The binder covered a surface made mostly of loops, where aromatic and other nonpolar side chains lay beside short strands and a few polar groups. That surface belonged to a PPPDE peptidase domain-containing protein from Hexamitinae, and the binder was a nanobody. All structures and binding effects described here came from computation rather than experiment.

Target sequence: MPLPPYSMTWTVIPCLSHVVPFVGHMAIVDSTGLQYDFGGTNYVHQSRSETIFGEPCRYYQFNLTEEQKEKWDITINKWVREFEHQPYNFCSNNCHDFVVKILNEIGVDGKTNQSVPYLVAKYRFKMTKMKNFCC

Starting nanobody: QVQLVESGGGLVQAGGSLRLSCAASGSTFSLLNIGWYRQAPGKQRDFLAVILSTGRTHYADSVKGRFTISRDNAKNTAYLQMNSLKVEDTAVYYCAAGLMPFLGLNYWGQGTQVTVSS

Predicted complex (target, then binder):
């Protein structure tokens, strides 16, 4: 099942999402449907179907301007290089930081310096369930 | 308090194969997520592969198709099978483990040297 281009996805984190159901693993999908996620392996995983924790079960497809669409893939690739080989840190350098760096640089709300907790919560609330996936 | 010991490193000719082992103690092995990394002198540590407690695996593009990670929960051991070795695979290889991959892999072994000669 192809992933929606220009989107952000959400995946259950085993054990953690059972205790804090709103919190999960986030990833970004480029214009071609390729998903990128940064997890505890210090590596940005790339796949057309799954994150390091499995298939996503929620998504949000951004309604981007043409200028933002033109910058989307380039911005993702920039932050892939910046996060690749960096130490993963649950509090300061995690999957949410990766996604939020991209969203802020694109300026999805017309703003470029929004906090990680704010953007994560905002877009998690807006997400749609993916068909045929458990969440 | 997880302790990891790598073994199986050594000298091997290019094109050859080698299997590394990572023996774990100090925690329930079946709950651990295990990863393999390597570091060549003067270079950053590179991710190679991870096997989650669920059995799910992920590989870096640079080794996909050549390296295979596996685990044997009965022996408290994870393995990295390395095939079609190249001189550029020469490095110190580390295993790492963690109970929650969202929190990172917090336990590291001492490393084992792999040298690939031409």
């Amino acid at each position: 099942m192809p992933l929606p281009p220009y989107s952000m996805t959400w995946t259950v984190i085993p054990c953690l999402s059972h205790v804090v159901p709103f919190v999960g693993h986030m990833a970004i999908v480029d214009s071609t449907g390729l998903q990128y996620d940064f997890g505890g392996t210090n590596y940005v995983h790339q796949s057309r179907s799954e994150t390091i924790f499995g298939e996503p079960c929620r998504y949000y497809q951004f309604n981007l301007t043409e200028e933002q669409k033109e910058k989307w893939d380039i911005t993702i690739n920039k932050w892939v290089r910046e996060f690749e080989h960096q130490p993963y840190n649950f509090c300061s350098n995690n999957c949410h930081d990766f996604v939020v760096k991209i969203l802020n640089e694109i300026g999805v709300d017309g703003k470029t310096n929004q906090s990680v907790p704010y953007l994560v919560a905002k877009y998690r609330f807006k997400m749609t369930k993916m068909k045929n996936f458990c969440c | 308090q997880v302790q990891l010991v790598e073994s199986g490193g050594g000298l091997v000719q290019a094109g050859g194969s080698l299997r590394l082992s990572c023996a774990a103690s100090g925690s329930t092995f079946s709950l651990l997520n295990i990863g393999w990394y390597r570091q060549a002198p003067g270079k950053q540590r590179d991710f190679l592969a991870v096997i989650l407690s669920t059995g799910r695996t992920h590989y870096a593009d640079s080794v996909k198709g050549r390296f295979t990670i596996s685990r044997d929960n009965a022996k408290n051991t994870a393995y990295l099978q390395m095939n079609s070795l190249k001189v550029e695979d020469t490095a110190v290889y580390y295993c790492a483990a963690g109970l929650m991959p969202f929190l990172g892999l917090n336990y590291w072994g001492q490393g084992t040297q792999v040298t690939v000669s031409s």

Numbering runs sequentially along each chain, not by an antibody scheme. Initially, the nanobody's framework lay against the target's Thr41, Tyr43 and His85. Of its binding loops, CDR2 reached Thr41, His45, Glu50 and Ile52, while CDR3 met Ile13, Leu16, Phe53, Tyr88 and Phe90. Each variant was built on and compared with the reference, the best design up to that point.

## Variant 1: positions 56 and 103

Changing arginine 56 to glutamate in CDR2 and leucine 103 to tyrosine in CDR3 decreased predicted affinity. Arg56 had formed a salt bridge with the target's Glu50, and Leu103 had rested on its Phe90. The variant could not be placed reliably, but swapping an opposite charge for a like one plausibly hurt.

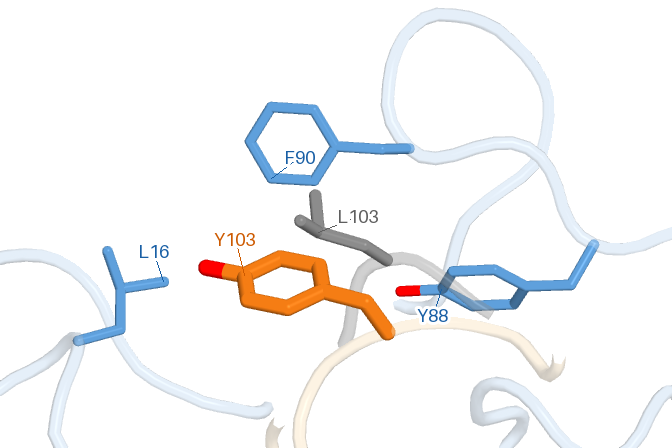
Leucine 103 to tyrosine, overlaid on the reference pose near Leu16, Tyr88 and Phe90, with the old side chain gray, the new one orange and target residues blue. Here and below, any dashes link polar atoms that lie close in one sampled model; only those that persist from model to model count as bonds in the text.

## Variant 2: positions 56 and 104

With arginine 56 to tryptophan and glycine 104 to glutamate, the predicted effect was negative. Gly104 had only grazed the target's Gly40 and Tyr88. No dependable pose emerged, though tryptophan could not have kept the salt bridge.

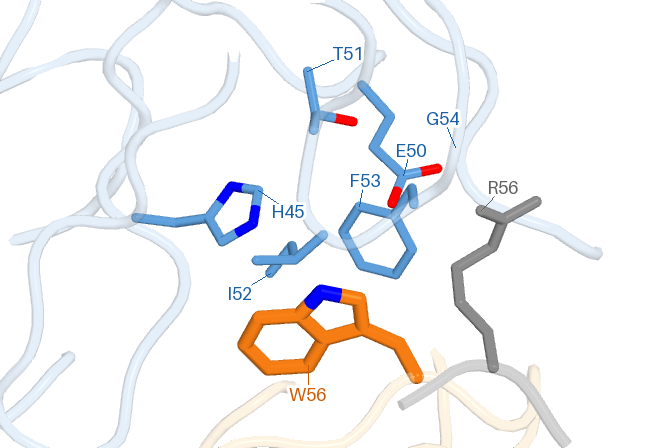
Arginine 56 to tryptophan, with the target's His45 and Glu50 through Gly54.

## Variant 3: positions 32 and 103

Leucine 32 to lysine in CDR1, together with leucine 103 to glycine, was predicted to be beneficial. Neither residue at 32 touched the target steadily. Gly103 gave up the Phe90 contact, but the binder's Met100 gained the target's Gly40 and Phe53, and Pro101 gained Ile13. A more flexible loop may have settled better, although neither edit was tested alone. This became the reference.

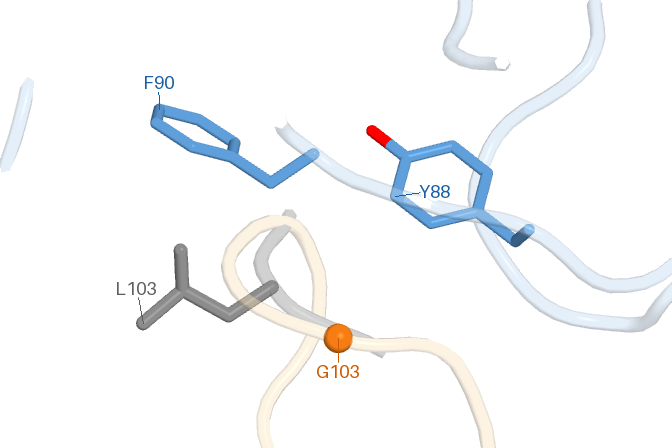
Leucine 103 to glycine, beside the target's Tyr88 and Phe90.

## Variant 4: positions 56, 101 and 102

Arginine 56 to lysine, proline 101 to phenylalanine and phenylalanine 102 to alanine made the nanobody much less likely to bind, by the model. Pro101 had covered the target's Ile13 and Phe53, and Phe102 its Leu16 and Phe90. The new pose was uncertain, but removing the ring at 102 may have cost nonpolar packing.

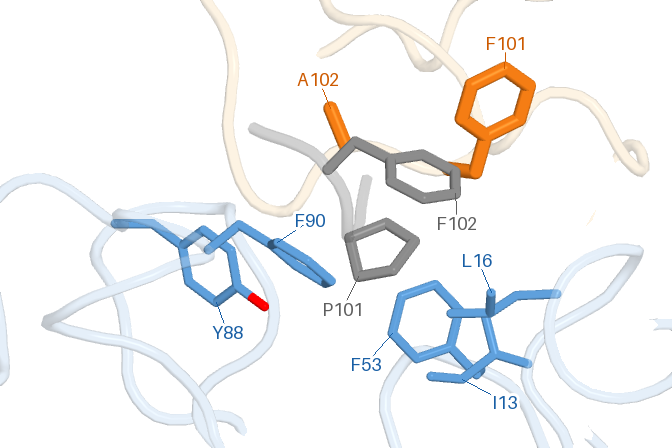
Proline 101 to phenylalanine and phenylalanine 102 to alanine, overlaid on the reference pose near the target's Leu16, Phe53 and Phe90.

## Variant 5: positions 54 and 104

Predicted affinity fell with threonine 54 to tryptophan and glycine 104 to leucine. Thr54 had sat against the target's Pro14. Both edits added bulk, but without a trustworthy pose the cause stayed unclear.

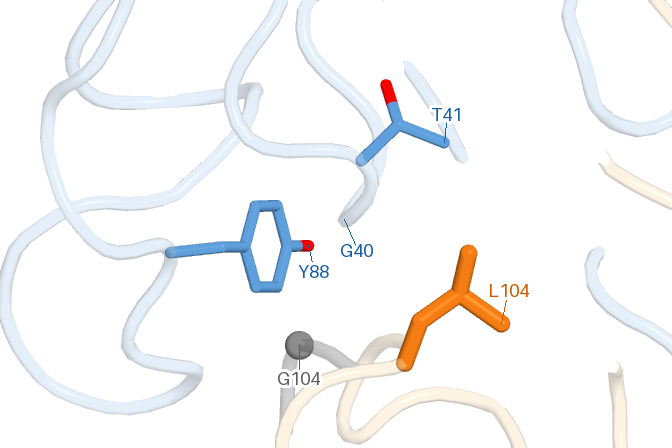
Glycine 104 to leucine, near the target's Gly40, Thr41 and Tyr88.

## Variant 6: position 105

Leucine 105 to arginine was predicted to be neutral. A backbone hydrogen bond to the target's Gly40 disappeared and the nanobody shifted. Its Phe47 and Val50 left the target's Thr41, while Tyr37 gained that contact and Arg45 bonded to Asn42. The exchanges apparently balanced, and the reference stayed.

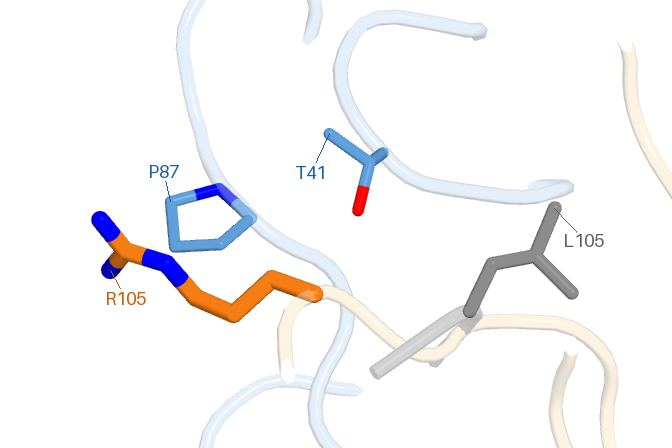
Leucine 105 to arginine near the target's Thr41 and Pro87, with the old binder overlaid on the new pose.

## Variant 7: position 104

On its own, glycine 104 to asparagine was predicted to be strongly deleterious. The glycine had made little contact and the variant had no reliable pose, so the contacts offered no explanation.

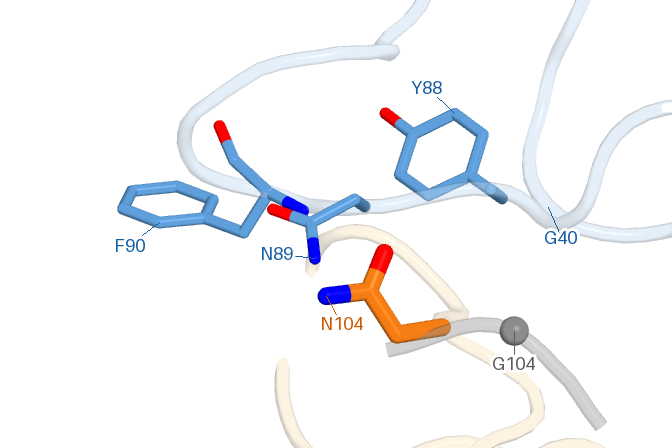
Glycine 104 to asparagine, with the target's Gly40, Tyr88, Asn89 and Phe90.

## Variant 8: positions 50, 101 and 104

Valine 50 to glutamine, proline 101 to valine and glycine 104 to aspartate increased predicted affinity. In a shifted pose, residue 50 moved from the target's Thr41 to Tyr43, and residue 101 from Ile13 and Phe53 to Leu16. Asp104 lay along Tyr88, Asn89 and Phe90 and hydrogen-bonded to the Phe90 backbone. A short carboxylate is well suited to accepting such a bond, but the credit could not be divided. All three edits entered the reference.

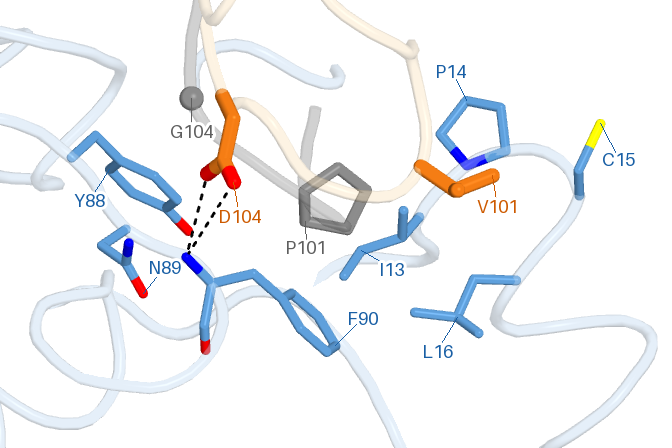
Proline 101 to valine and glycine 104 to aspartate near the target's Leu16 and Tyr88 through Phe90, with the old binder overlaid on the new pose.

## Variant 9: position 103

Changing glycine 103 to leucine made the nanobody far more likely to bind, by the model. Where glycine had brushed the surface, leucine nestled among the target's Gly39, Ile52, Phe53 and Tyr88. The starting leucine had faced Phe90 instead, so the shifted pose seemed to have brought a largely nonpolar pocket within reach. The edit was kept.

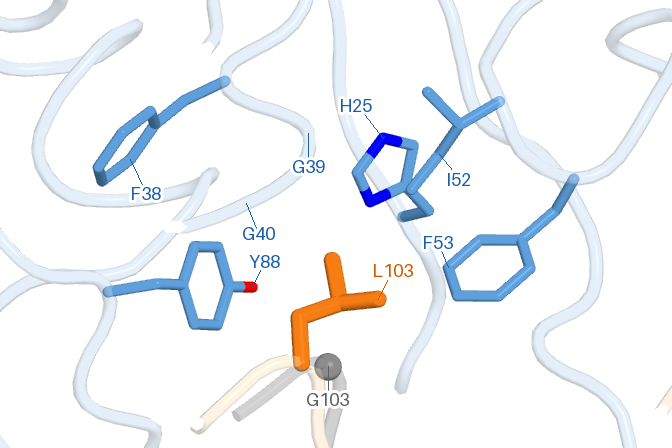
Glycine 103 to leucine, among the target's Gly39, Ile52, Phe53 and Tyr88.

## Variant 10: positions 104 and 105

The predicted effect of aspartate 104 to methionine with leucine 105 to phenylalanine was strongly negative. Met104 still touched the target's Asn89 and Phe90 but lacked the hydrogen bond, and Phe105 found no steady partner. Packing alone apparently did not replace the polar anchor.

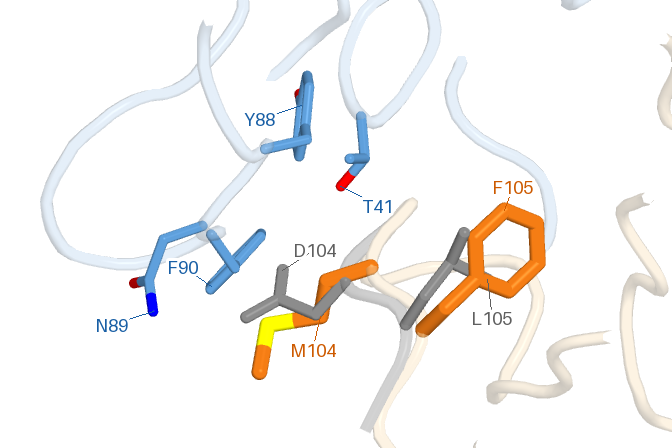
Aspartate 104 to methionine and leucine 105 to phenylalanine, near the target's Thr41 and Tyr88 through Phe90.

## Variant 11: positions 56, 103 and 105

Arginine 56 to leucine, leucine 103 to tyrosine and leucine 105 to tryptophan sharply lowered predicted affinity. Leu56 retained the target's Phe53 but lost the salt bridge, Tyr103 lost Phe53, and Trp105 merely skimmed Thr41. Hydrogen bonds from the binder's Arg45 to Asn42 and Gln50 to Gly39 also vanished. Any of these losses could have contributed.

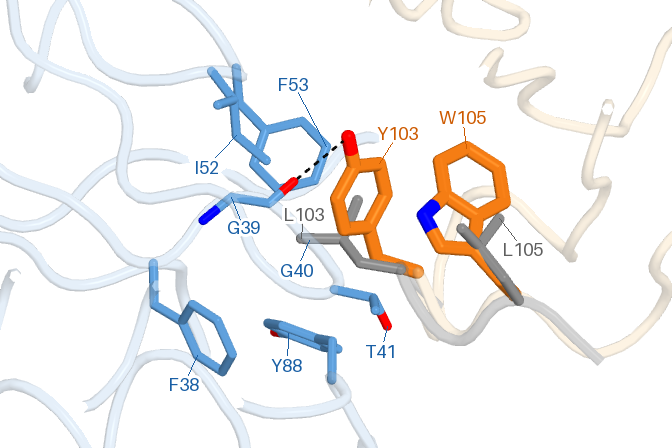
Leucine 103 to tyrosine and leucine 105 to tryptophan, near the target's Thr41, Ile52, Phe53 and Tyr88.

## Variant 12: positions 54, 56 and 100

Threonine 54 to alanine, arginine 56 to glycine and methionine 100 to phenylalanine were together predicted to be highly deleterious. The original residues had engaged the target's Pro14, Cys15, Glu50 and Phe53. The model found no convincing arrangement, and the salt bridge was again impossible.

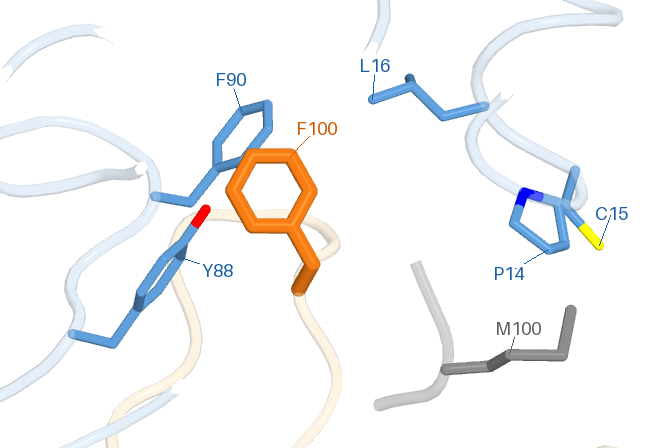
Methionine 100 to phenylalanine, overlaid on the reference pose near the target's Pro14, Cys15 and Leu16.

## Variant 13: position 100

Methionine 100 to phenylalanine alone left predicted affinity essentially unchanged. Both nonpolar side chains lay on the target's Pro14 and Cys15, which pointed to the CDR2 edits as the previous variant's problem. The reference kept methionine.

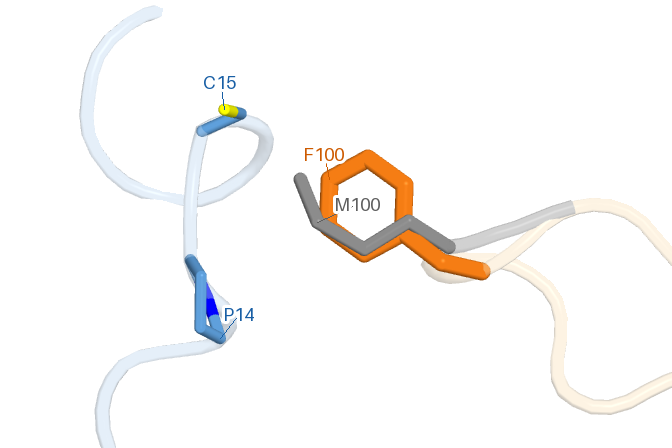
Methionine 100 to phenylalanine, beside the target's Pro14 and Cys15.

## Variant 14: positions 54 and 101

For threonine 54 to isoleucine with valine 101 to proline, the predicted effect was positive. Ile54 kept the contact with the target's Pro14, now with an entirely nonpolar side chain. Pro101 held Leu16 but released Cys15, and the binder's Met100 gained Phe53. Better packing or a stiffer loop may have helped, and both edits were carried forward.

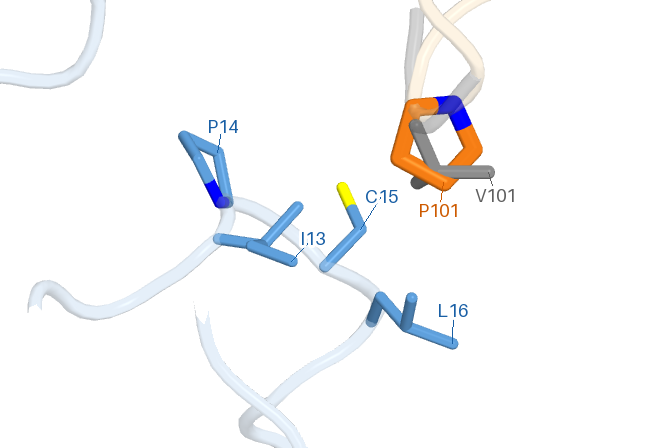
Valine 101 to proline, with the target's Ile13 through Leu16.

## Variant 15: positions 101, 103 and 104

By the model, binding became much less likely with proline 101 to lysine, leucine 103 to isoleucine and aspartate 104 to threonine. These positions had held the target's Leu16, the pocket and the Phe90 backbone. No firm pose remained to show which change mattered most.

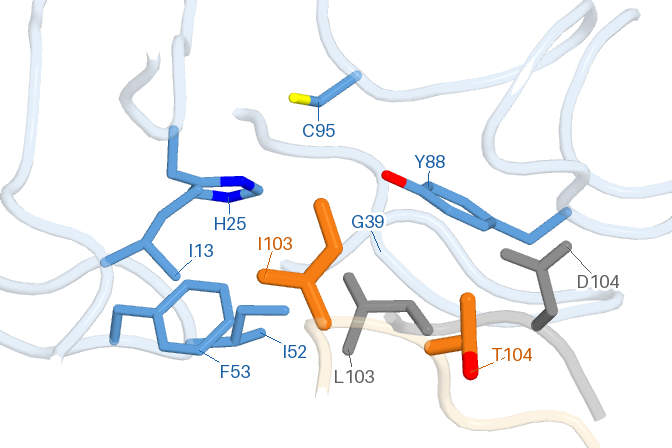
Leucine 103 to isoleucine and aspartate 104 to threonine, near the target's Gly39, Ile52, Phe53 and Tyr88.

## Variant 16: positions 101 and 102

Proline 101 to leucine and phenylalanine 102 to isoleucine decreased predicted affinity. Residue 101 moved from the target's Leu16 to Cys15, Ile102 stayed on Phe90, and the binder's Met100 lost Pro14 and Phe53. Shape therefore seemed to matter as well as nonpolar character.

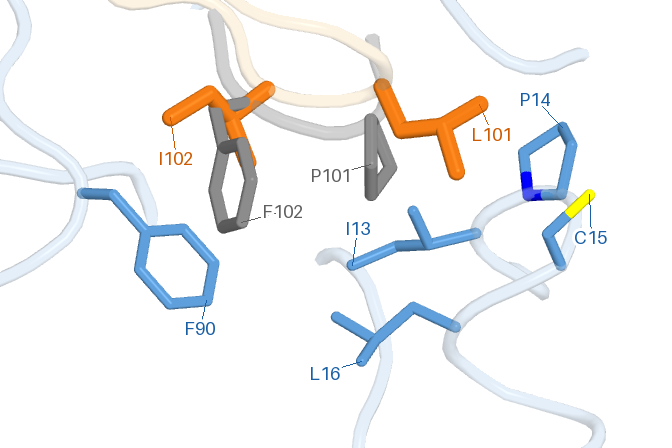
Proline 101 to leucine and phenylalanine 102 to isoleucine, near the target's Cys15, Leu16 and Phe90.

## Variant 17: positions 58, 59 and 104

Histidine 58 to tryptophan, tyrosine 59 to tryptophan and aspartate 104 to leucine caused a large drop in predicted affinity. His58 had fitted against the target's Tyr43, His45 and Ile52, bonding to the Ile52 backbone, while Tyr59 had hardly touched. The pose was unresolved, but crowding at 58 or losing the aspartate's hydrogen bond could have been responsible.

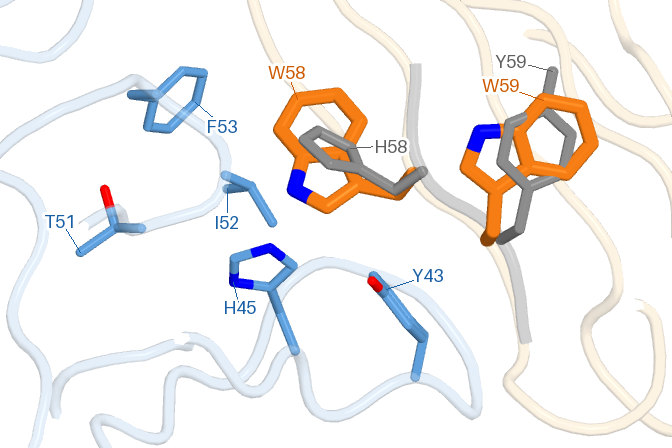
Histidine 58 and tyrosine 59 to tryptophan, overlaid on the reference pose near the target's Tyr43, His45 and Ile52.

## The resulting design

Variant 14 was the best overall, with a confidently modelled interface and a predicted affinity far above the starting design's. It carried Lys32, Gln50, Ile54 and Asp104, while Pro101 and Leu103 had each been replaced and restored.

Final nanobody: QVQLVESGGGLVQAGGSLRLSCAASGSTFSLKNIGWYRQAPGKQRDFLAQILSIGRTHYADSVKGRFTISRDNAKNTAYLQMNSLKVEDTAVYYCAAGLMPFLDLNYWGQGTQVTVSS

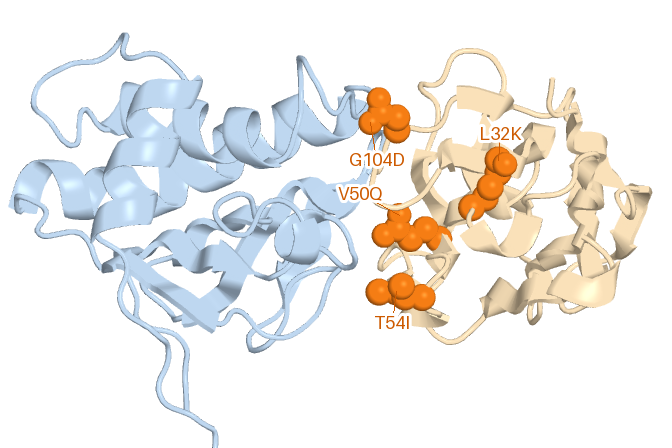
The final complex, with the target pale blue, the binder pale orange and side chains that differ from the start as orange spheres.

## What this target wants

The predictions favored a nonpolar CDR3 flanked by polar anchors. The clearest single gain was leucine at binder position 103, among the target's Gly39, Ile52, Phe53 and Tyr88, once the pose allowed it. Around it, the preferred combination was methionine or phenylalanine at 100 and isoleucine at 54 on the target's Pro14, proline at 101 on Leu16, and phenylalanine at 102 on Phe90.

The favored anchors were the binder's Asp104 to the Phe90 backbone, Arg56 to Glu50, His58 to the Ile52 backbone and Gln50 to the Gly39 backbone. Its framework added hydrogen bonds from Tyr37, Gln44 and Arg45 to the target's Thr41, His85 and Asn42, respectively.

The predictions argued against replacing Arg56, exchanging Asp104 for a nonpolar residue, or putting tyrosine at 103. Those warnings came from combined edits, so each was less certain than the result for Leu103.